Student: The target is a GyrI-like domain-containing protein from Paenibacillus, with this sequence: MNKNLEIKQVDVPEMIIVGFQDKLGPNGAKHLWDQLYDRMGEIRNITNTKVGYGVIDNGLYIAGVQVQLINDIPEGMFSIIIPERPYNVFIHKGPIFTLMNTWNQISDNCQLSGLSFERYDERFNPMAEDSILELYISAT

The starting design is a 67-residue minibinder: MEITIEELRAMFRELFEYLDLPEDEFDEAFEELVERFGGDEEKIFRAMVEFFRERYDERGGRFFPRR

This is the structural model for those sequences.
């Protein structure tokens, strides 16, 4: 259980995410988000164009959007399934460069297994100290 | 405030990488911040926020989502 954040468990339905992927590592994911921003118009059947997902699984990071069904994935893009299951939701508040510190705190206090993801909605601002970002950790 | 110098170093590394700055300049840049403020964690953090603010606008990028 995370000592610094109030935990809320949420049942998340299966979601199909389409976007750009790279190895999870110290270089961050800004280049993936930039690519997504530039090419999002090529993605068909987006369920909500104002919400982005950063999916962490098997050493990969995917920056993408939710689609209704997989259809003609554009060249250079990938898809991943966020499985239907309960997740523990943690709130990150602050500028984006503090995000890894929050992930490290979660990792130190919880056993991370399976898929995790970041959910970016209209409350997110990379520059702002009052920016809100939701972090979903698979509940087991 | 209970942010340690080690945590600030990790945050500054994230900031350095986010701005795509040369990796071999990191140690000197961080050491200058610590020395400038005498190891005062709150002042160092505030300087990192300003460092980011000064450089983020020049890159013109926005993280998703857009409003």
């Amino acid at each position: 259980m995370n000592k610094n954040l109030e935990i809320k468990q949420v049942d998340v339905p299966e979601m199909i995410i389409v976007g750009f992927q790279d190895k999870l590592g110290p270089n961050g994911a800004k280049h993936l988000w930039d690519q997504l921003y530039d090419r999002m118009g090529e993605i068909r059947n987006i369920t909500n164009t104002k919400v982005g997902y950063g999916v962490i699984d098997n050493g990969l990071y995917i920056a993408g959007v939710q689609v209704q069904l997989i259809n003609d994935i554009p060249e250079g893009m990938f898809s991943i399934i966020i499985p239907e299951r309960p997740y523990n939701v943690f709130i990150h508040k602050g500028p984006i460069f503090t995000l890894m510190n929050t992930w490290n705190q979660i990792s130190d206090n919880c056993q991370l297994s399976g898929l995790s993801f970041e959910r970016y909605d209209e409350r997110f601002n990379p520059m702002a100290e009052d920016s809100i970002l939701e972090l979903y950790i698979s509940a087991t | 405030m209970e942010i340690t110098i080690e945590e600030l170093r990790a945050m500054f590394r994230e900031l350095f990488e986010y701005l795509d700055l040369p990796e071999d300049e990191f140690d000197e840049a961080f050491e200058e911040l610590v020395e400038r403020f005498g190891g005062d964690e709150e002042k160092i953090f505030r300087a990192m926020v300003e460092f980011f603010r000064e450089r983020y606008d020049e890159r013109g990028g926005r993280f998703f989502p857009r409003r």

What does the site look like?

Tutor: All structures and binding effects here are predictions from modelled interfaces, with nothing measured. The binder's first and third helices lie against a helical stretch of the target that carries Ile96, Phe97, Thr98, Met100 and Asn101. The third helix also reaches a target loop at Pro126 and Met127. In the binder's C-terminal tail, Phe63 meets target Trp33, Phe64 meets target Met40, and Pro65 meets target Tyr120 and Phe124.

Student: The first step is Y56F, in the third helix. Is predicted binding tighter or looser?

Tutor: Looser. Binder Tyr56 rests against target Pro126 and Met127, whereas the variant has no reliable bound arrangement. Phenylalanine keeps the ring and drops only the hydroxyl, and without new contacts to compare, the cause is unclear. The starting design remains the incumbent, the best so far and the basis for the next step.

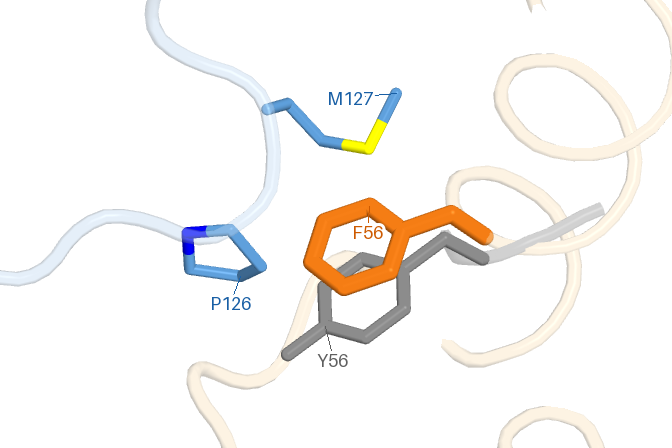
Y56F beside target Pro126 and Met127, with the old side chain in gray, the new one in orange and target residues in blue. These views use one predicted model apiece and draw its polar contacts as dashes; the text follows the consensus of the predictions, so the two can differ.

Student: Would M1Q, at the N-terminus, help or hurt the interaction?

Tutor: It is predicted to help a great deal. Binder Met1 has no stable partner, while Gln1 just grazes target Lys3. Elsewhere, binder Val49 gains contact with target Glu129. A polar amide may suit a loose chain end better than a greasy side chain, though these small changes hardly explain so large a gain. M1Q is carried forward.

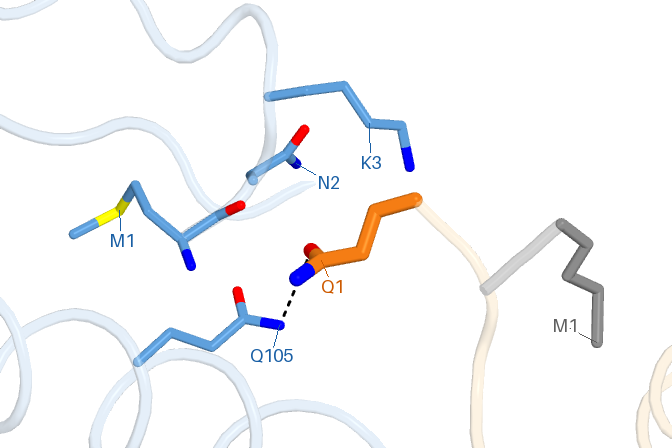
M1Q with target Met1, Asn2, Lys3 and Gln105, the old binder overlaid on the new pose.

Student: Does the M11S variant still hold onto the target as well as before?

Tutor: No, it is expected to hold on far less well. Binder Met11, in the first helix, lies against target Phe97, Thr98 and Asn101. With serine there, the binder cannot be placed with confidence. Serine may simply be too short to cover that patch. The incumbent stays.

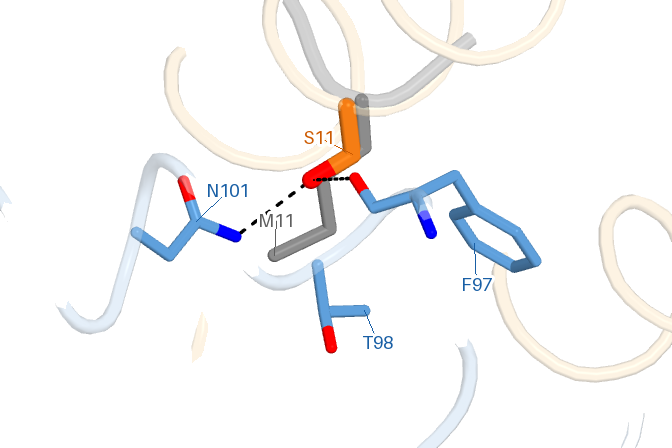
M11S beside target Phe97, Thr98 and Asn101.

Student: Would M11L bind less well than the incumbent?

Tutor: Yes, far less well in the prediction. The contacts with target Phe97, Thr98 and Asn101 again give way to an uncertain placement. Leucine is hydrophobic and close to methionine in size, so greasiness alone seems insufficient. Its branched shape may fit poorly where methionine can bend. Binder Met11 is retained.

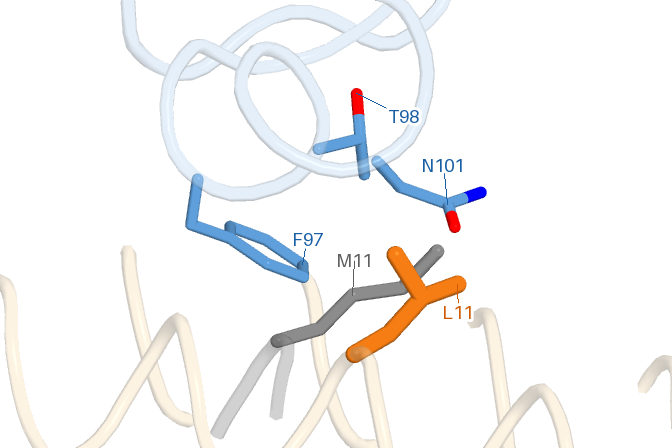
M11L beside target Phe97, Thr98 and Asn101.

Student: Should the combination of E7H, E17H, Y18F and R67D be considered a downgrade?

Tutor: Yes, a large predicted downgrade. In the binder's first helix, Glu7 brushes target Asn101 and Gln105, but His7 has no steady partner. Binder Glu17 grazes target Pro26 and Asn27, and His17 only the latter. Binder Phe18 keeps the tyrosine's contacts with target Lys30 and Ile96. In the tail, Asp67 loses the arginine's faint touch on target Lys50. Binder Asp57 gains target Met127, while binder Glu14 loses target Phe97. The altered charges could matter, but no single edit can be blamed, and all are dropped.

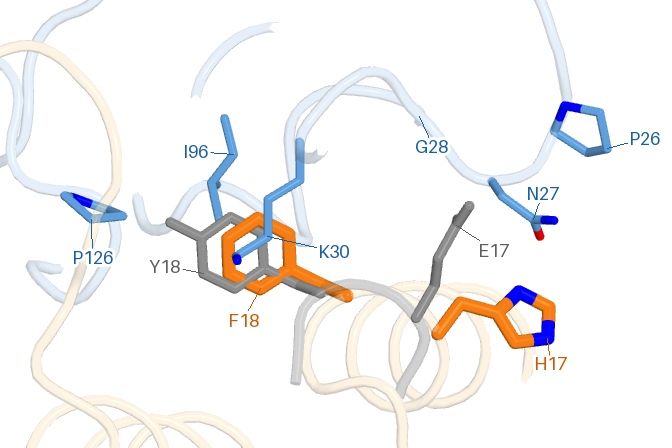
Y18F and E17H with target Pro26, Asn27, Gly28, Lys30, Ile96 and Pro126.

Student: Tighter or looser after I3F together with Y56F?

Tutor: Tighter, as modelled. Near the binder's N-terminus, Ile3 has no lasting contact, whereas the larger Phe3 just reaches target Asn101. Binder Phe56 sits on target Pro126 and Met127 as the tyrosine does. Since Y56F alone hurts, it is tempting to credit I3F, but that earlier design also lacks Gln1, and I3F is not tried alone. Both edits enter the incumbent.

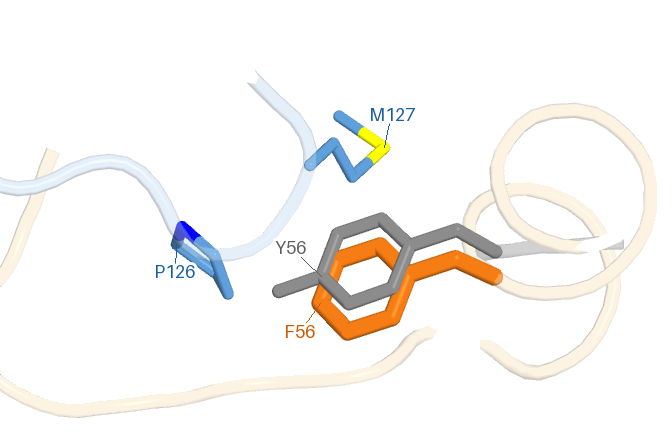
Y56F beside target Pro126 and Met127.

Student: With M11L and V49I, does the binder hold on as well as before?

Tutor: No, its computed hold is far weaker. In the incumbent, Met11 covers target Phe97, Thr98 and Asn101, and Val49 in the third helix meets target Glu129. The variant finds no dependable binding position. M11L alone behaves the same way, so it is the likely cause, and we learn little about V49I. Neither is kept.

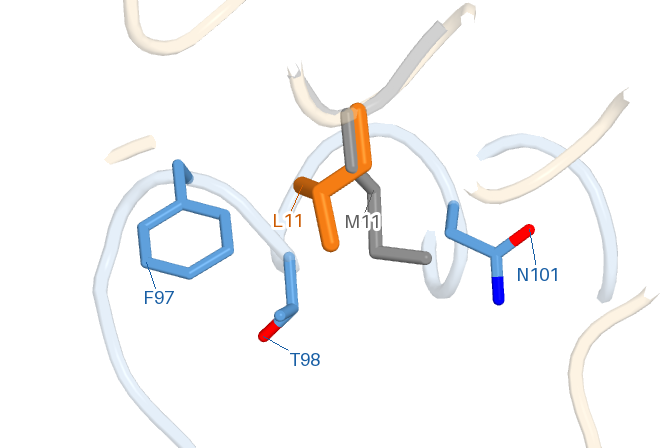
M11L with target Phe97, Thr98 and Asn101, the variant overlaid on the earlier design's pose.

Student: Judge R67F, at the tip of the tail: does binding drop?

Tutor: Yes, predicted binding drops. Binder Arg67 has no steady contact in this incumbent, while Phe67 settles against target Thr49, Lys50 and Val51. Binder Phe52 also gains target Pro126, but binder Arg62 loses target Tyr37. Perhaps the new ring draws the tail out of a better arrangement. Added contacts need not improve a design, and the incumbent stands.

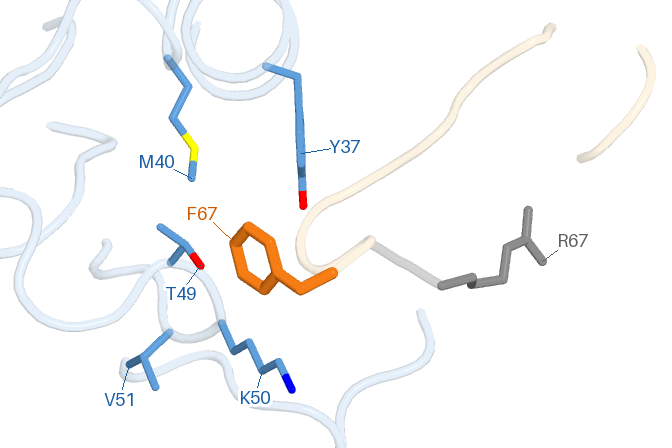
R67F with target Tyr37, Met40, Thr49, Lys50 and Val51, the old binder overlaid on the new pose.

Student: And F56Y with R66N, tighter or looser?

Tutor: Neither, really, by the prediction. Either ring at binder position 56 lies on target Pro126 and Met127, suggesting that the hydroxyl matters little in this background. In the tail, Arg66 leans on target Tyr37, which the shorter Asn66 only skims, and binder Phe52 gains target Pro126. The incumbent is unchanged.

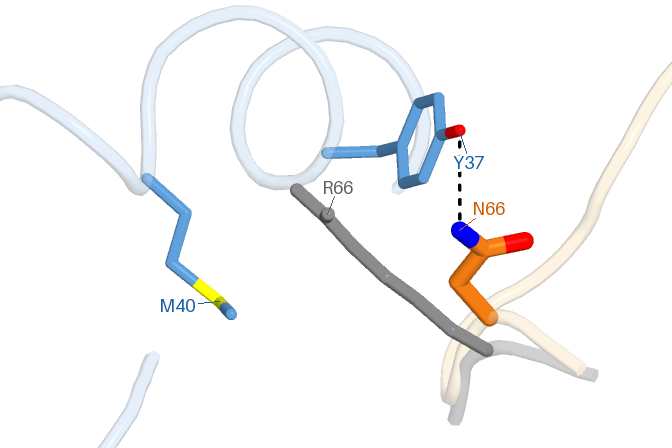
R66N beside target Tyr37 and Met40.

Student: Would Y18Q with F52Y help or hurt?

Tutor: The pair is expected to hurt. Binder Tyr18 presses against target Lys30 and Ile96, while Gln18 makes only glancing contact with those and with target Phe97. In the third helix, Tyr52 keeps the phenylalanine's contacts with target Ile96, Phe97 and Met127, and binder Phe64 gains target Val65. Losing the broad ring at position 18 is a plausible cause, though a new hydroxyl among hydrophobic neighbours could also cost something. Both edits are discarded.

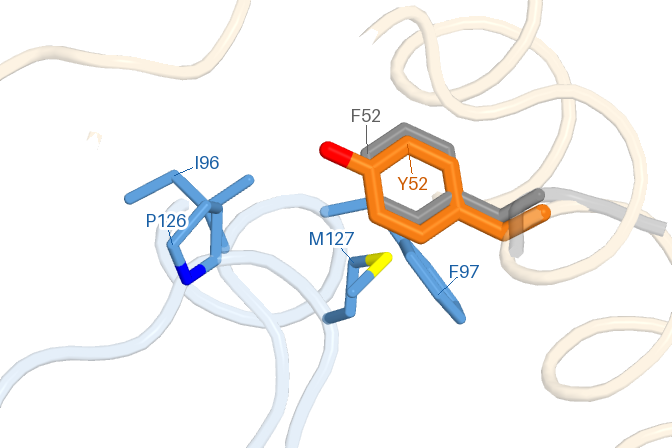
F52Y among target Ile96, Phe97, Pro126 and Met127.

Student: Does the P65G variant still hold on as well?

Tutor: Yes, about as well, as computed. Binder Pro65 here rests on target Asp121 and Phe124, while Gly65 only brushes target Trp33, Tyr120 and Phe124. Meanwhile binder Phe52 gains target Pro126, and binder Phe64 gains target Tyr120. A more flexible tail may let other residues make up for the missing ring. The incumbent keeps its proline.

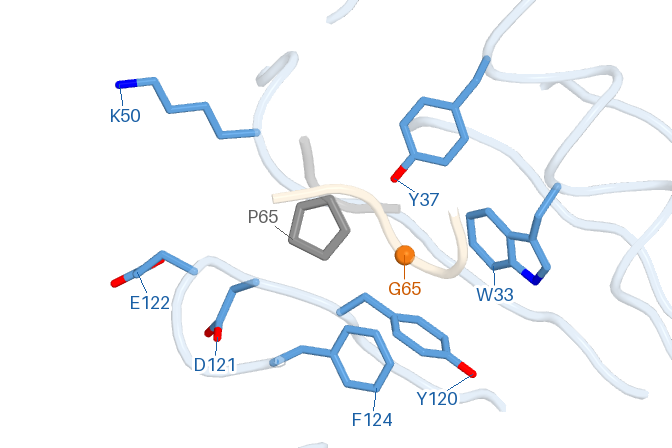
P65G with target Trp33, Tyr37, Lys50, Tyr120, Asp121, Glu122 and Phe124.

Student: Would F63S, also in the tail, bind less well than the incumbent?

Tutor: No, it is predicted to bind better. Binder Phe63 nestles among target Trp33, Ile96, Tyr120, Phe124 and Pro126, whereas Ser63 merely grazes target Lys50. But the binder shifts, so that its Phe52 gains target Pro95 and Pro126, and its Phe64 gains target Leu36. One reading is that the bulky ring prevents the other aromatics from seating well. F63S is carried forward.

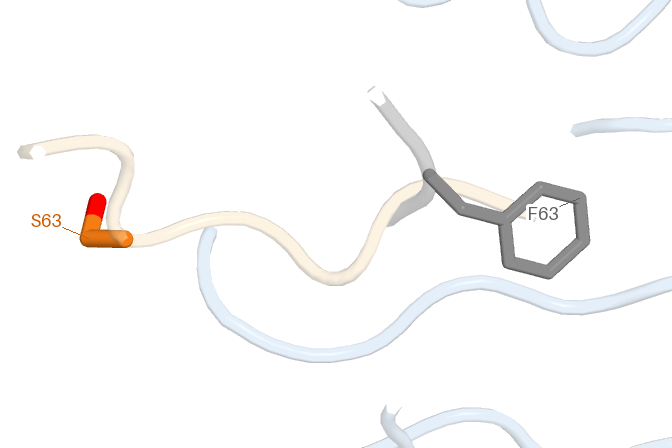
F63S, with the old binder overlaid on the new pose and no target residue near enough to draw.

Student: Is the variant with L15G, E17A, R53K and R62K a downgrade?

Tutor: No, a predicted upgrade. In the first helix, Gly15 keeps only a trace of the leucine's contact with target Phe97, and Ala17 brushes target Pro26 and Asn27 as the glutamate does. In the third, Lys53 preserves the contact with target Met127. In the tail, Lys62 stays on target Tyr37 and adds a salt bridge to target Asp38.

The binder shifts again. Its Tyr18 gains target Pro126 and Met127, its Leu19 also reaches that methionine, and its Phe52 leaves target Pro95, Ile96 and Pro126. The charge pair or the new seating could explain the gain, but the edits cannot be separated. All four join the incumbent.

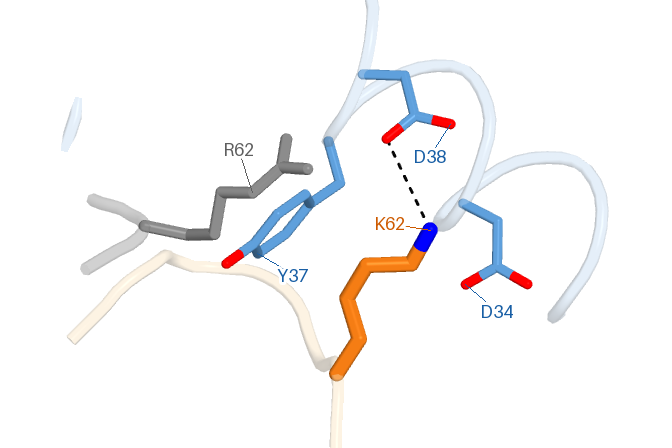
R62K with target Asp34, Tyr37 and Asp38, the old binder overlaid on the new pose.

Student: Judge L8S, M11N and M48Q together: does binding drop?

Tutor: No, computed binding climbs. Binder position 8, in the first helix, has no steady target contact before or after. Binder Asn11 keeps target Phe97 and Thr98 but gives up Asn101, and Gln48 in the third helix stays on target Phe97 like the methionine it replaces. Binder Phe3 now lies against target Thr98 and Asn101. Binder Gln1 trades contact with target Asn2 for a hydrogen bond to the backbone of target Lys93, and binder Phe45 loses target Thr98.

Flat amides can lie against an aromatic ring, which may be why asparagine is tolerated where serine and leucine fare badly. The surrounding binder differs too, so M11N alone earns no credit. This variant becomes the incumbent.

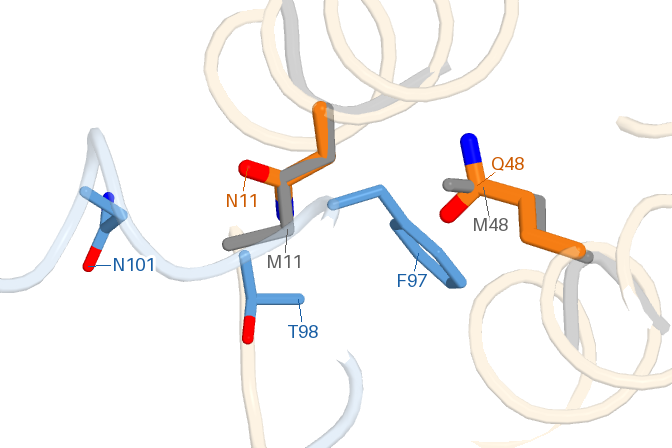
M11N and M48Q beside target Phe97, Thr98 and Asn101.

Student: Tighter or looser after F45Y, R46K, R66D and R67K?

Tutor: Neither, really, as modelled. In the third helix, Tyr45 keeps target Pro95 and Glu129 but loses Phe97, and Lys46 preserves the salt bridge to target Glu129. In the tail, Asp66 still touches target Tyr37 and hydrogen-bonds to it, where the arginine bonds to its backbone. Binder Lys67 retains the hydrogen bonds to the backbone of target Glu122 and Phe124. Binder Phe64 gains target Val51, while Gln1 loses its bond to target Lys93. Most interactions survive, which may explain the tie, and the incumbent stays.

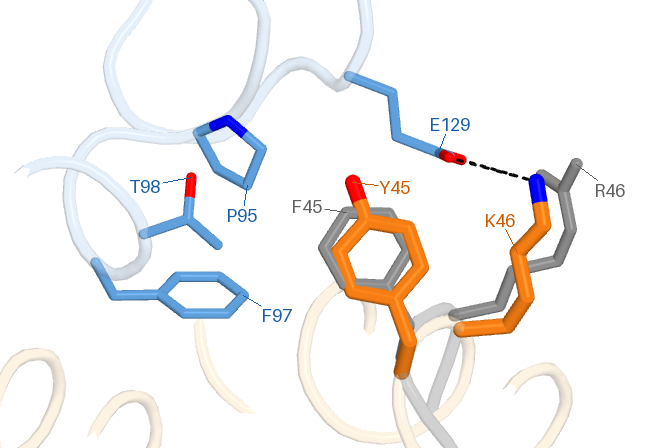
F45Y and R46K with target Pro95, Phe97, Thr98 and Glu129.

Student: Would Y18T help or hurt?

Tutor: Hurt, according to the prediction. Binder Tyr18 now spans target Lys30, Ile96, Pro126 and Met127. Threonine loses the proline and scarcely reaches the others, and binder Ala17 loses its packing against target Asn27. A short, branched side chain seems unable to bridge these separate parts of the target. The edit is rejected.

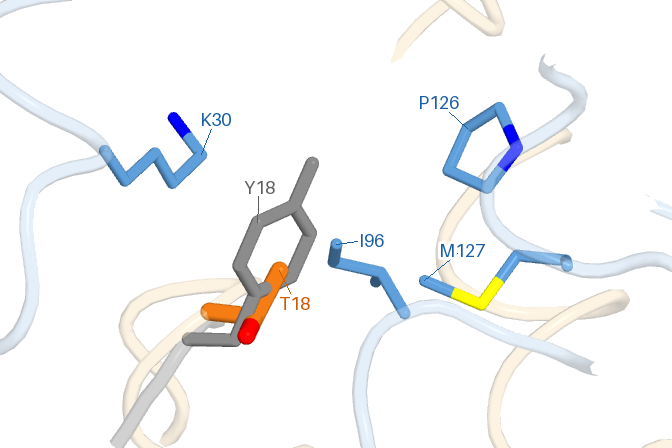
Y18T with target Lys30, Ile96, Pro126 and Met127.

Student: Which design comes out best overall?

Tutor: The one carrying M1Q, I3F, L8S, M11N, L15G, E17A, M48Q, R53K, Y56F, R62K and F63S. It is predicted to bind far better than the start, and its interface is modelled with confidence. Its sequence is: QEFTIEESRANFREGFAYLDLPEDEFDEAFEELVERFGGDEEKIFRAQVEFFKERFDERGGKSFPRR

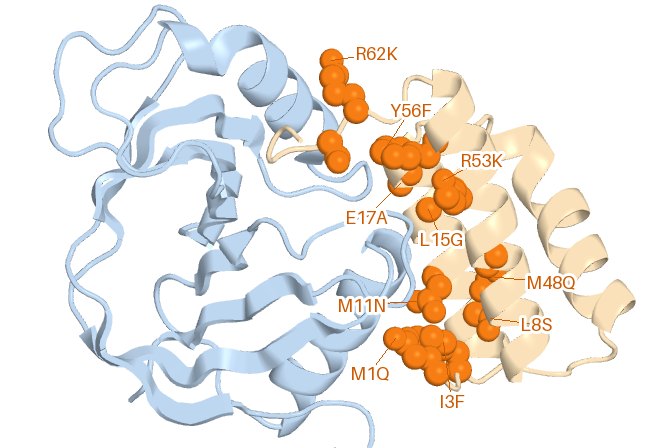
The whole final complex, with the target in pale blue, the binder in pale orange and side chains that differ from the start as orange spheres.

Student: So what does this target want from a binder?

Tutor: The predictions favor surrounding target Phe97, here with binder Asn11, Glu14, Phe45, Gln48, Val49 and Phe52, a mix of polar and hydrophobic side chains. They also favor rings against the target's Pro126 and Met127 loop, supplied by binder Tyr18, Phe52 and Phe56. In the tail, they prefer a small serine at 63, with Phe64 lying among target Trp33, Leu36, Tyr37 and Met40.

Around that core, the favored design pairs charges: binder Lys62 with target Asp38, binder Arg46 with target Glu129, and binder Glu7 with target Lys3. Both its ends, Gln1 and Arg67, hydrogen-bond to the target's backbone.

The predictions argue against serine or leucine at binder position 11, a smaller side chain in place of Tyr18, and phenylalanine at 67. Several favored edits appear only in groups, so they are safest carried over together.